Q: A tyrosine on the target's first helix lies at the centre of this site. What is the target, and what binds against it?

A: The target is a Cro/CI family transcriptional regulator from Pseudomonadota, possibly just one domain, and the designed binder is a nanobody. Every structure and change in binding here is computed, and none is measured.

Q: These are the sequences, numbered sequentially, with no antibody scheme.

Target: MDKLLTYLNGLPKAERQDFVARCGTSEGYLRKAISMGQRIGEGLCIAIDRESGAAVRCEDIRPDVDWIYLRAPTAAQPKEQAHG

Starting binder: EVQLVESGGGLVQPGGSLRLSCTASGMIDRIVLMGWYRQAPGNQRELAATIFSTGDIDYADSVKGRFTISRDKNTVYLQMNSLKPEDTAVYYCHLVAFGSSRRPRQYWGQGTQVTVSS

Folding the sequences together gives this model.
């Protein structure tokens, strides 16, 4: 959660407004969730990871979720995921 | 378009030191963060250290007190002291930046080998 706050505070206002819109959320919701320690849903975590260019990763927001399992195919991972 | 050039890896004895550097070049409008990940054989790539453009720093617990990250413009450094055999890994430079797009993207270096062996 600290990385999400750092990221938000480091964005100029216009970029921050664009970021939260791309995530399908609001700045107010995110700041409240950070301040109150509220759990951010998995779908929004994925959006934040994607829309921040992985500056904030799913693991930074919800370390309790098995993201490795969710990313992996049934037997093996697609190799593109490991490179980057 | 964006390129990351790493240097400073090598072979060192336990207790030794190395300094990694990585310079980002290309169509970079604004850096969000730079950092270092590492991957030992058979393991997943893991964060070692990240420095945000704000100056905020995050270290993995395994390297705190031994590694120091710093940044000067487009170059990030990792000073690695008191090296242990378990620090043996390929170290990858990591960049998140805005370029020609309005959304930030991440970029990776090709990796530099660090080997700590007696």
């Amino acid at each position: 959660m600290d990385k999400l706050l750092t990221y938000l505070n480091g964005l100029p206002k216009a970029e921050r407004q664009d970021f939260v819109a791309r995530c399908g959320t609001s700045e107010g919701y995110l700041r409240k969730a950070i301040s109150m320690g509220q759990r951010i849903g998995e779908g929004l975590c994925i959006a934040i990871d994607r829309e921040s260019g992985a500056a904030v990763r799913c693991e930074d927001i919800r370390p309790d979720v098995d993201w490795i399992y969710l990313r992996a195919p049934t037997a093996a991972q697609p190799k593109e995921q490991a490179h980057g | 378009e964006v390129q990351l050039v790493e240097s400073g890896g090598g072979l060192v004895q336990p207790g030794g030191s190395l300094r990694l550097s990585c310079t980002a070049s290309g169509m970079i409008d604004r850096i969000v963060l730079m950092g270092w990940y590492r991957q030992a054989p058979g393991n997943q790539r893991e964060l070692a250290a990240t420095i945000f453009s704000t100056g905020d720093i995050d270290y993995a617990d395994s390297v705190k007190g031994r590694f120091t990250i710093s940044r000067d413009k487009n170059t990030v450094y990792l000073q690695m002291n008191s090296l242990k055999p378990e620090d043996t890994a390929v170290y990858y430079c990591h960049l998140v930046a805005f370029g020609s797009s309005r959304r930030p993207r991440q970029y990776w270096g090709q990796g530099t080998q660090v080997t700590v062996s007696s």

Each swap is made in the baseline, the best binder so far. Do arginine 30 to serine and glutamine 106 to threonine leave predicted binding better or worse?

A: Far worse. The binder's Arg30, in CDR1, rests on target Pro12 and forms a salt bridge with Glu15, while its Gln106, in CDR3, only grazes the target. The variant has no reliable placement. Serine may be too small to cover Pro12, but neither swap can be blamed alone.

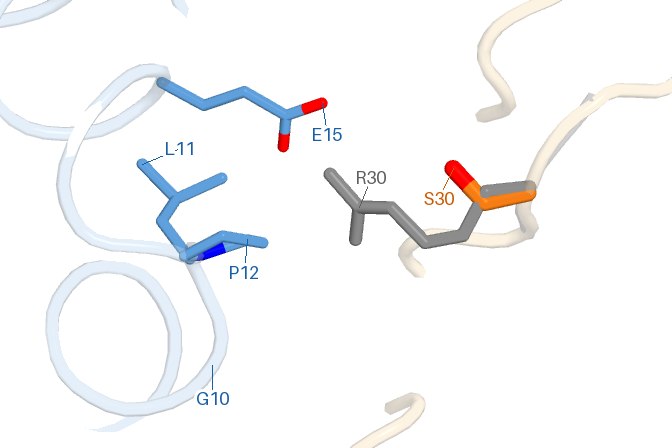
Arginine 30 to serine, overlaid on the earlier pose near target Pro12 and Glu15, with the old side chain gray, the new orange and the target blue. Each close-up shows one of several predicted models, with close polar atoms joined by dashes; the description keeps to bonds found in a majority of the models.

Q: How would you class valine 96 to aspartate: stronger, weaker or unchanged?

A: Much weaker, by prediction. Val96, in CDR3, lies against target Gly53 and Ala55, which offer no countercharge. Burying an acid there is probably costly, and no convincing complex emerges.

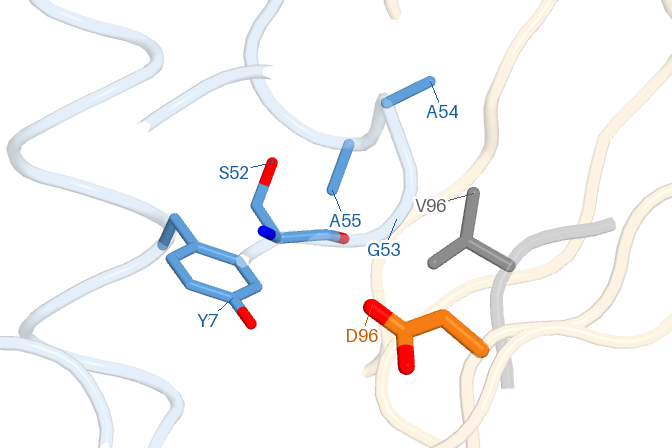
Valine 96 to aspartate, near target Gly53 and Ala55.

Q: Is leucine 33 to isoleucine expected to give a stronger binder?

A: No, a far weaker one. Leu33, in CDR1, sits on target Ala55; with isoleucine, the binder finds no dependable position. Both are equally greasy, so branching closer to the backbone may spoil the fit.

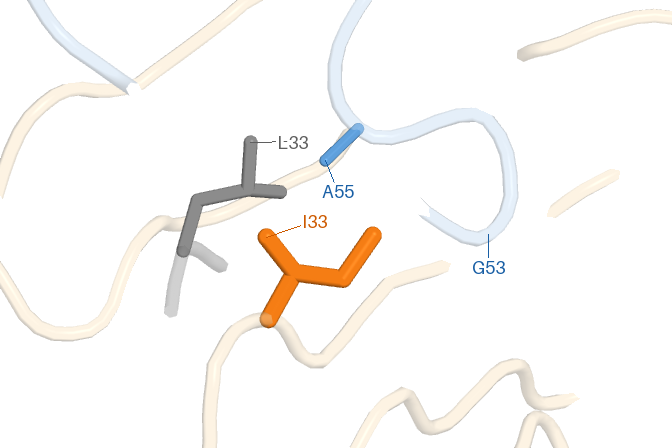
Leucine 33 to isoleucine, near target Gly53 and Ala55.

Q: Proline 104 to leucine with arginine 105 to isoleucine: keep or toss?

A: Toss; predicted binding drops sharply. In CDR3, Pro104 presses on target Ser52 and Arg105 brushes Gly53. The variant's docking is uncertain. Losing proline's rigidity could unsettle the loop, though the swaps are not separated.

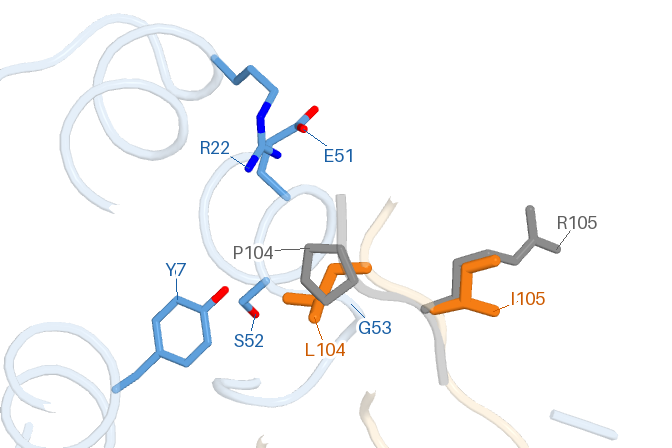
Proline 104 to leucine and arginine 105 to isoleucine, overlaid on the earlier pose near target Ser52 and Gly53.

Q: Do phenylalanine 52 to tyrosine and glutamine 106 to serine tighten or loosen the modelled complex?

A: They loosen it greatly. Phe52, in CDR2, covers target Lys3 and Thr6, while Gln106 skims Gly53, Ala54 and Arg57. With no trustworthy arrangement to inspect, either the added hydroxyl or the shortened side chain could be responsible.

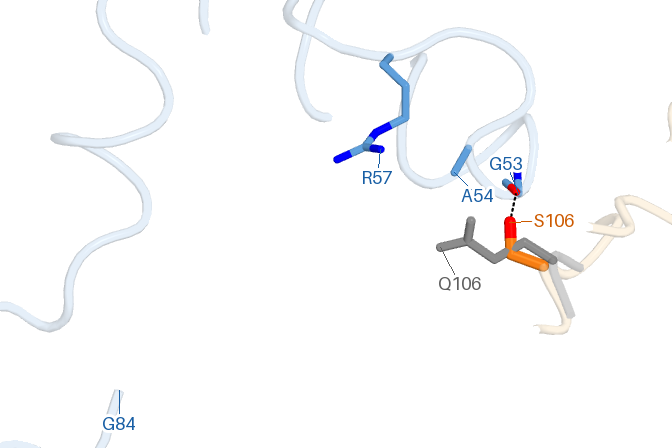
Glutamine 106 to serine, near target Gly53, Ala54 and Arg57.

Q: Where does valine 32 to isoleucine stand against the baseline?

A: About level in predicted binding. Either residue at this CDR1 position leans on target Tyr7, so the extra carbon seems merely tolerated.

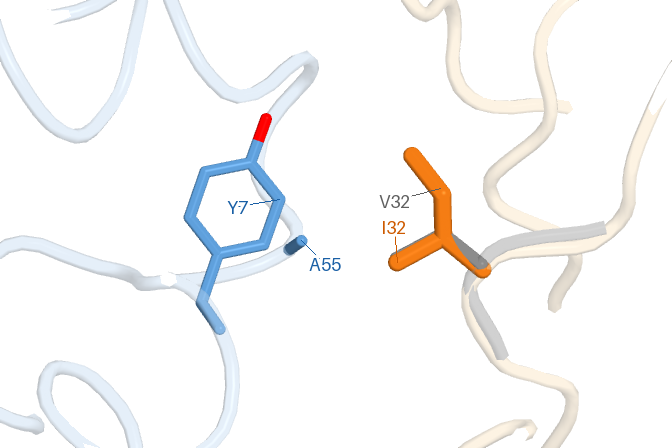
Valine 32 to isoleucine, near target Tyr7 and Ala55.

Q: Does leucine 33 to glutamine leave binding better or worse?

A: Far worse, the model says, with no credible placement. A polar amide is probably a poor replacement for leucine against the methyl group of target Ala55.

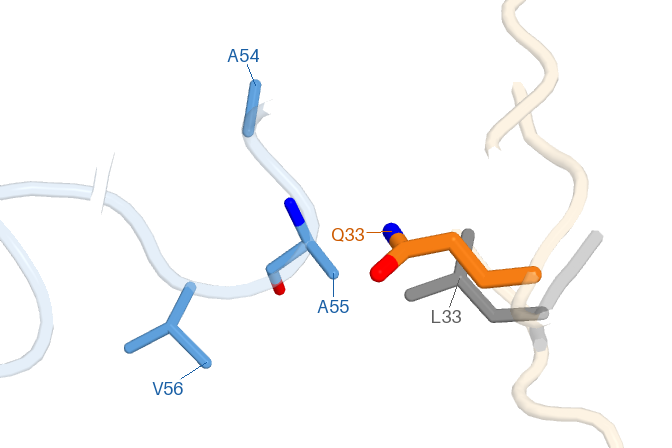
Leucine 33 to glutamine, near target Ala54, Ala55 and Val56.

Q: Stronger, weaker or unchanged for valine 32 to isoleucine with phenylalanine 52 to tryptophan?

A: Predicted stronger, and both enter the baseline. Ile32 stays on target Tyr7. Trp52 keeps phenylalanine's contacts with target Lys3 and Thr6 and also reaches Tyr7 and Ala55, although the binder's Asp58 loses its salt bridge to target Lys3. Since isoleucine alone makes little difference, the larger ring, spanning helix and loop, probably supplies the gain.

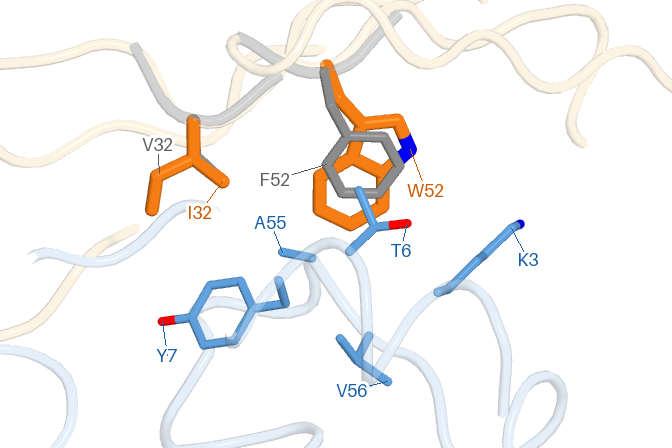
Phenylalanine 52 to tryptophan and valine 32 to isoleucine, near target Lys3, Thr6, Tyr7 and Ala55.

Q: Do arginine 102 to lysine and arginine 103 to lysine make a stronger binder?

A: No, a roughly equivalent one by prediction, so the baseline stays. In CDR3, either residue at 102 just brushes target Asp18 and Arg22. Lys103 preserves the salt bridge to target Glu51 and adds a hydrogen bond to Arg50's backbone, but trades a nearby like charge, Arg22, for another, Arg50. The binder's Tyr37 also meets target Arg57. Conserving the charges may be enough.

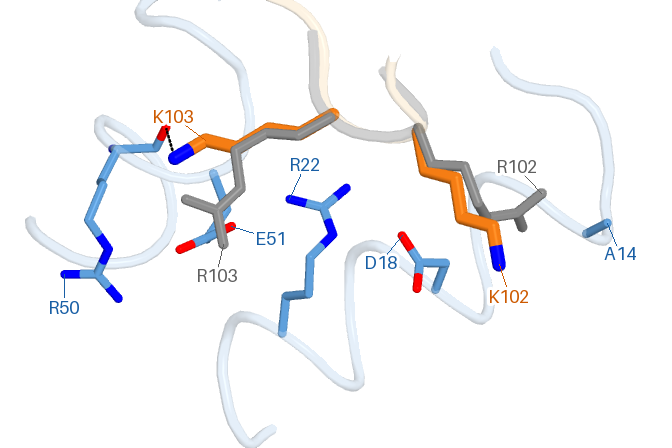
Arginine 102 to lysine and arginine 103 to lysine, near target Asp18, Arg22, Arg50 and Glu51.

Q: Aspartate 29 to threonine: keep or toss?

A: Either; predicted binding hardly moves, and the baseline keeps aspartate. Neither residue at this CDR1 position steadily touches the target, and added packing between the binder's Arg103 and target Glu51 brings no evident benefit.

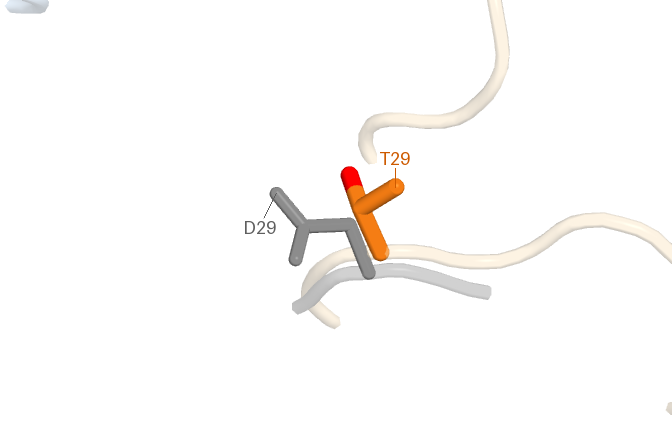
Aspartate 29 to threonine, with no target residue close enough to draw.

Q: In the model, does arginine 30 to tyrosine tighten or loosen the complex?

A: It tightens it, and this becomes the baseline. Tyr30 gives up the salt bridge to target Glu15, but still covers Pro12 and hydrogen-bonds to the backbone of Gly10. The binder's Ile32 gains target Leu11, while its Gln44 and Gln106 leave target Ile68 and Ala54. A ring against proline, anchored by a hydrogen bond, seems worth more than an exposed charge pair.

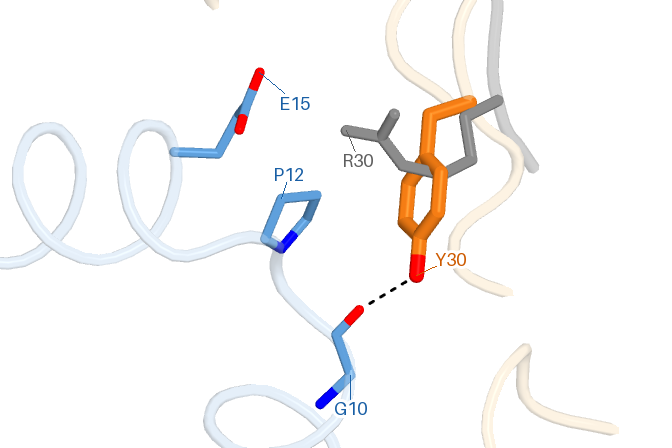
Arginine 30 to tyrosine, near target Gly10, Pro12 and Glu15.

Q: Where does aspartate 56 to threonine with arginine 103 to tryptophan stand?

A: Far behind the baseline in predicted binding. Thr56, in CDR2, touches target Thr6 as aspartate does. Trp103, however, loses the salt bridge to target Glu51 and only skims Arg22. That lost bridge is the likelier cause, though neither swap is tested alone.

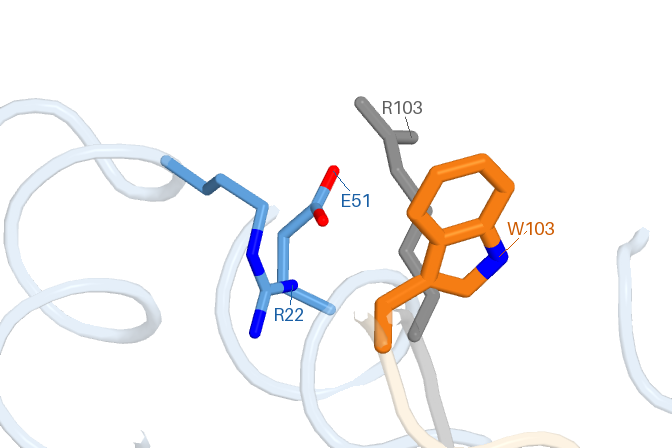
Arginine 103 to tryptophan, near target Arg22 and Glu51.

Q: Is predicted binding better or worse with leucine 33 to phenylalanine?

A: Worse. The ring still meets target Ala55, but contacts shift elsewhere: the binder's Trp52 and Asp58 reach target Met1 and its Thr54 reaches Asn9, while its Ile32 loses target Leu11. The extra bulk may nudge the binder out of position.

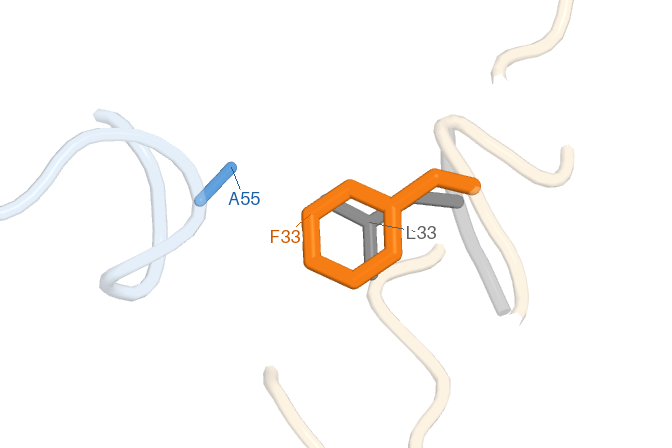
Leucine 33 to phenylalanine, beside target Ala55.

Q: Stronger, weaker or unchanged for phenylalanine 98 to tyrosine?

A: Essentially unchanged in the model, so phenylalanine stays. Both rings at this CDR3 position lie against target Leu11 and Glu15, and the hydroxyl appears to add nothing.

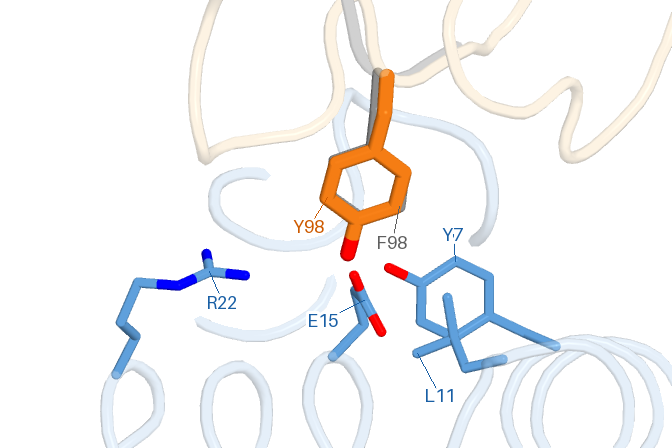
Phenylalanine 98 to tyrosine, near target Leu11 and Glu15.

Q: Does threonine 54 to glutamine give a stronger binder?

A: No, a weaker one by prediction. Thr54, in CDR2, grazes target Thr6, Asn9 and Gly10. Glutamine hydrogen-bonds to the backbone of target Thr6, and the binder's Asp56 gains a hydrogen bond to that residue too. These contacts don't explain the decline.

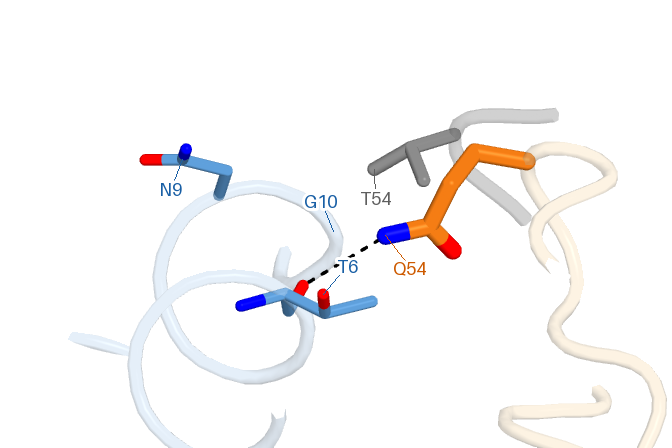
Threonine 54 to glutamine, near target Thr6, Asn9 and Gly10.

Q: Proline 104 to glutamine: keep or toss?

A: Toss; predicted binding is far worse. Glutamine retains the contact with target Ser52, packs against Glu51, and hydrogen-bonds to Tyr7 and the Glu51 backbone. Both variants lacking this proline fare badly, suggesting that its hold on the loop's shape outweighs extra contacts.

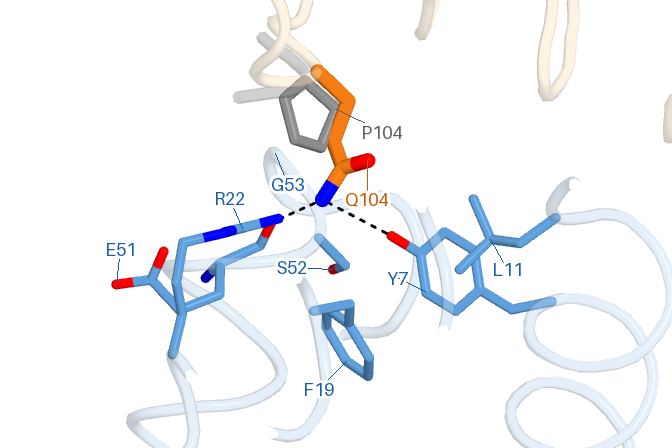
Proline 104 to glutamine, near target Tyr7, Glu51 and Ser52.

Q: Does valine 96 to leucine tighten or loosen the modelled complex?

A: It loosens it. Leucine still touches target Ala55, but the binder's Leu33 and Trp52 lose that alanine, and its Arg103 stops packing against target Arg22. New contacts from the binder's Tyr30, Ser53 and Thr54 to target Asn9 and Gly10 don't compensate. The longer side chain probably pries its neighbours away.

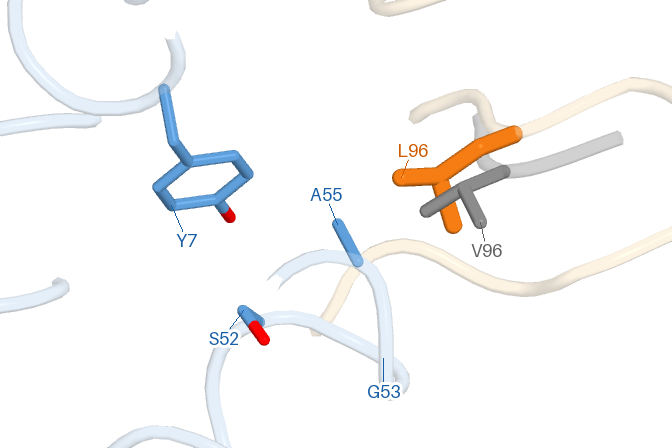
Valine 96 to leucine, near target Gly53 and Ala55.

Q: Which design is best overall?

A: The one carrying arginine 30 to tyrosine, valine 32 to isoleucine and phenylalanine 52 to tryptophan. It is predicted to bind far better than the starting design, with moderate confidence in its interface.

Final binder: EVQLVESGGGLVQPGGSLRLSCTASGMIDYIILMGWYRQAPGNQRELAATIWSTGDIDYADSVKGRFTISRDKNTVYLQMNSLKPEDTAVYYCHLVAFGSSRRPRQYWGQGTQVTVSS

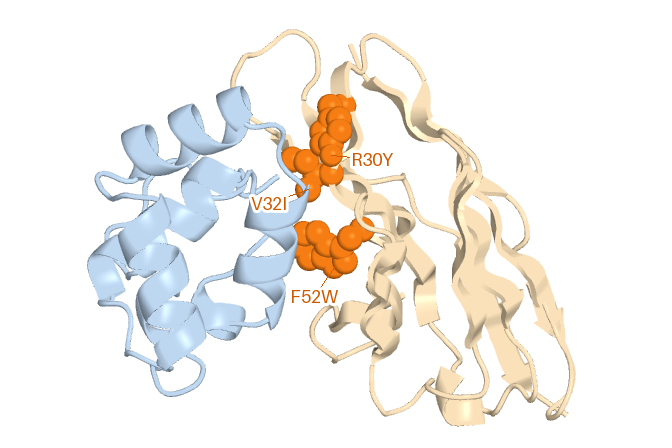
The final complex, with the target pale blue, the binder pale orange and the changed side chains as orange spheres.

Q: What does this target want from a binder?

A: The predictions favor large aromatics along the target's first helix and the turn after it: tryptophan at binder position 52 across target Lys3, Thr6, Tyr7 and Ala55, and tyrosine at 30 against target Gly10 and Pro12. Valine or isoleucine suits position 32 beside target Tyr7, and phenylalanine or tyrosine suits 98 beside target Leu11.

Around target Ala55 they favor an exact nonpolar fit, with the binder's Leu33 and Val96; added bulk, polarity or different branching is best avoided there. They also favor proline at 104 against target Ser52 and, less certainly, a positive charge at 103 facing target Glu51. Glutamine at 54 or 104 is disfavored, despite the hydrogen bonds it adds.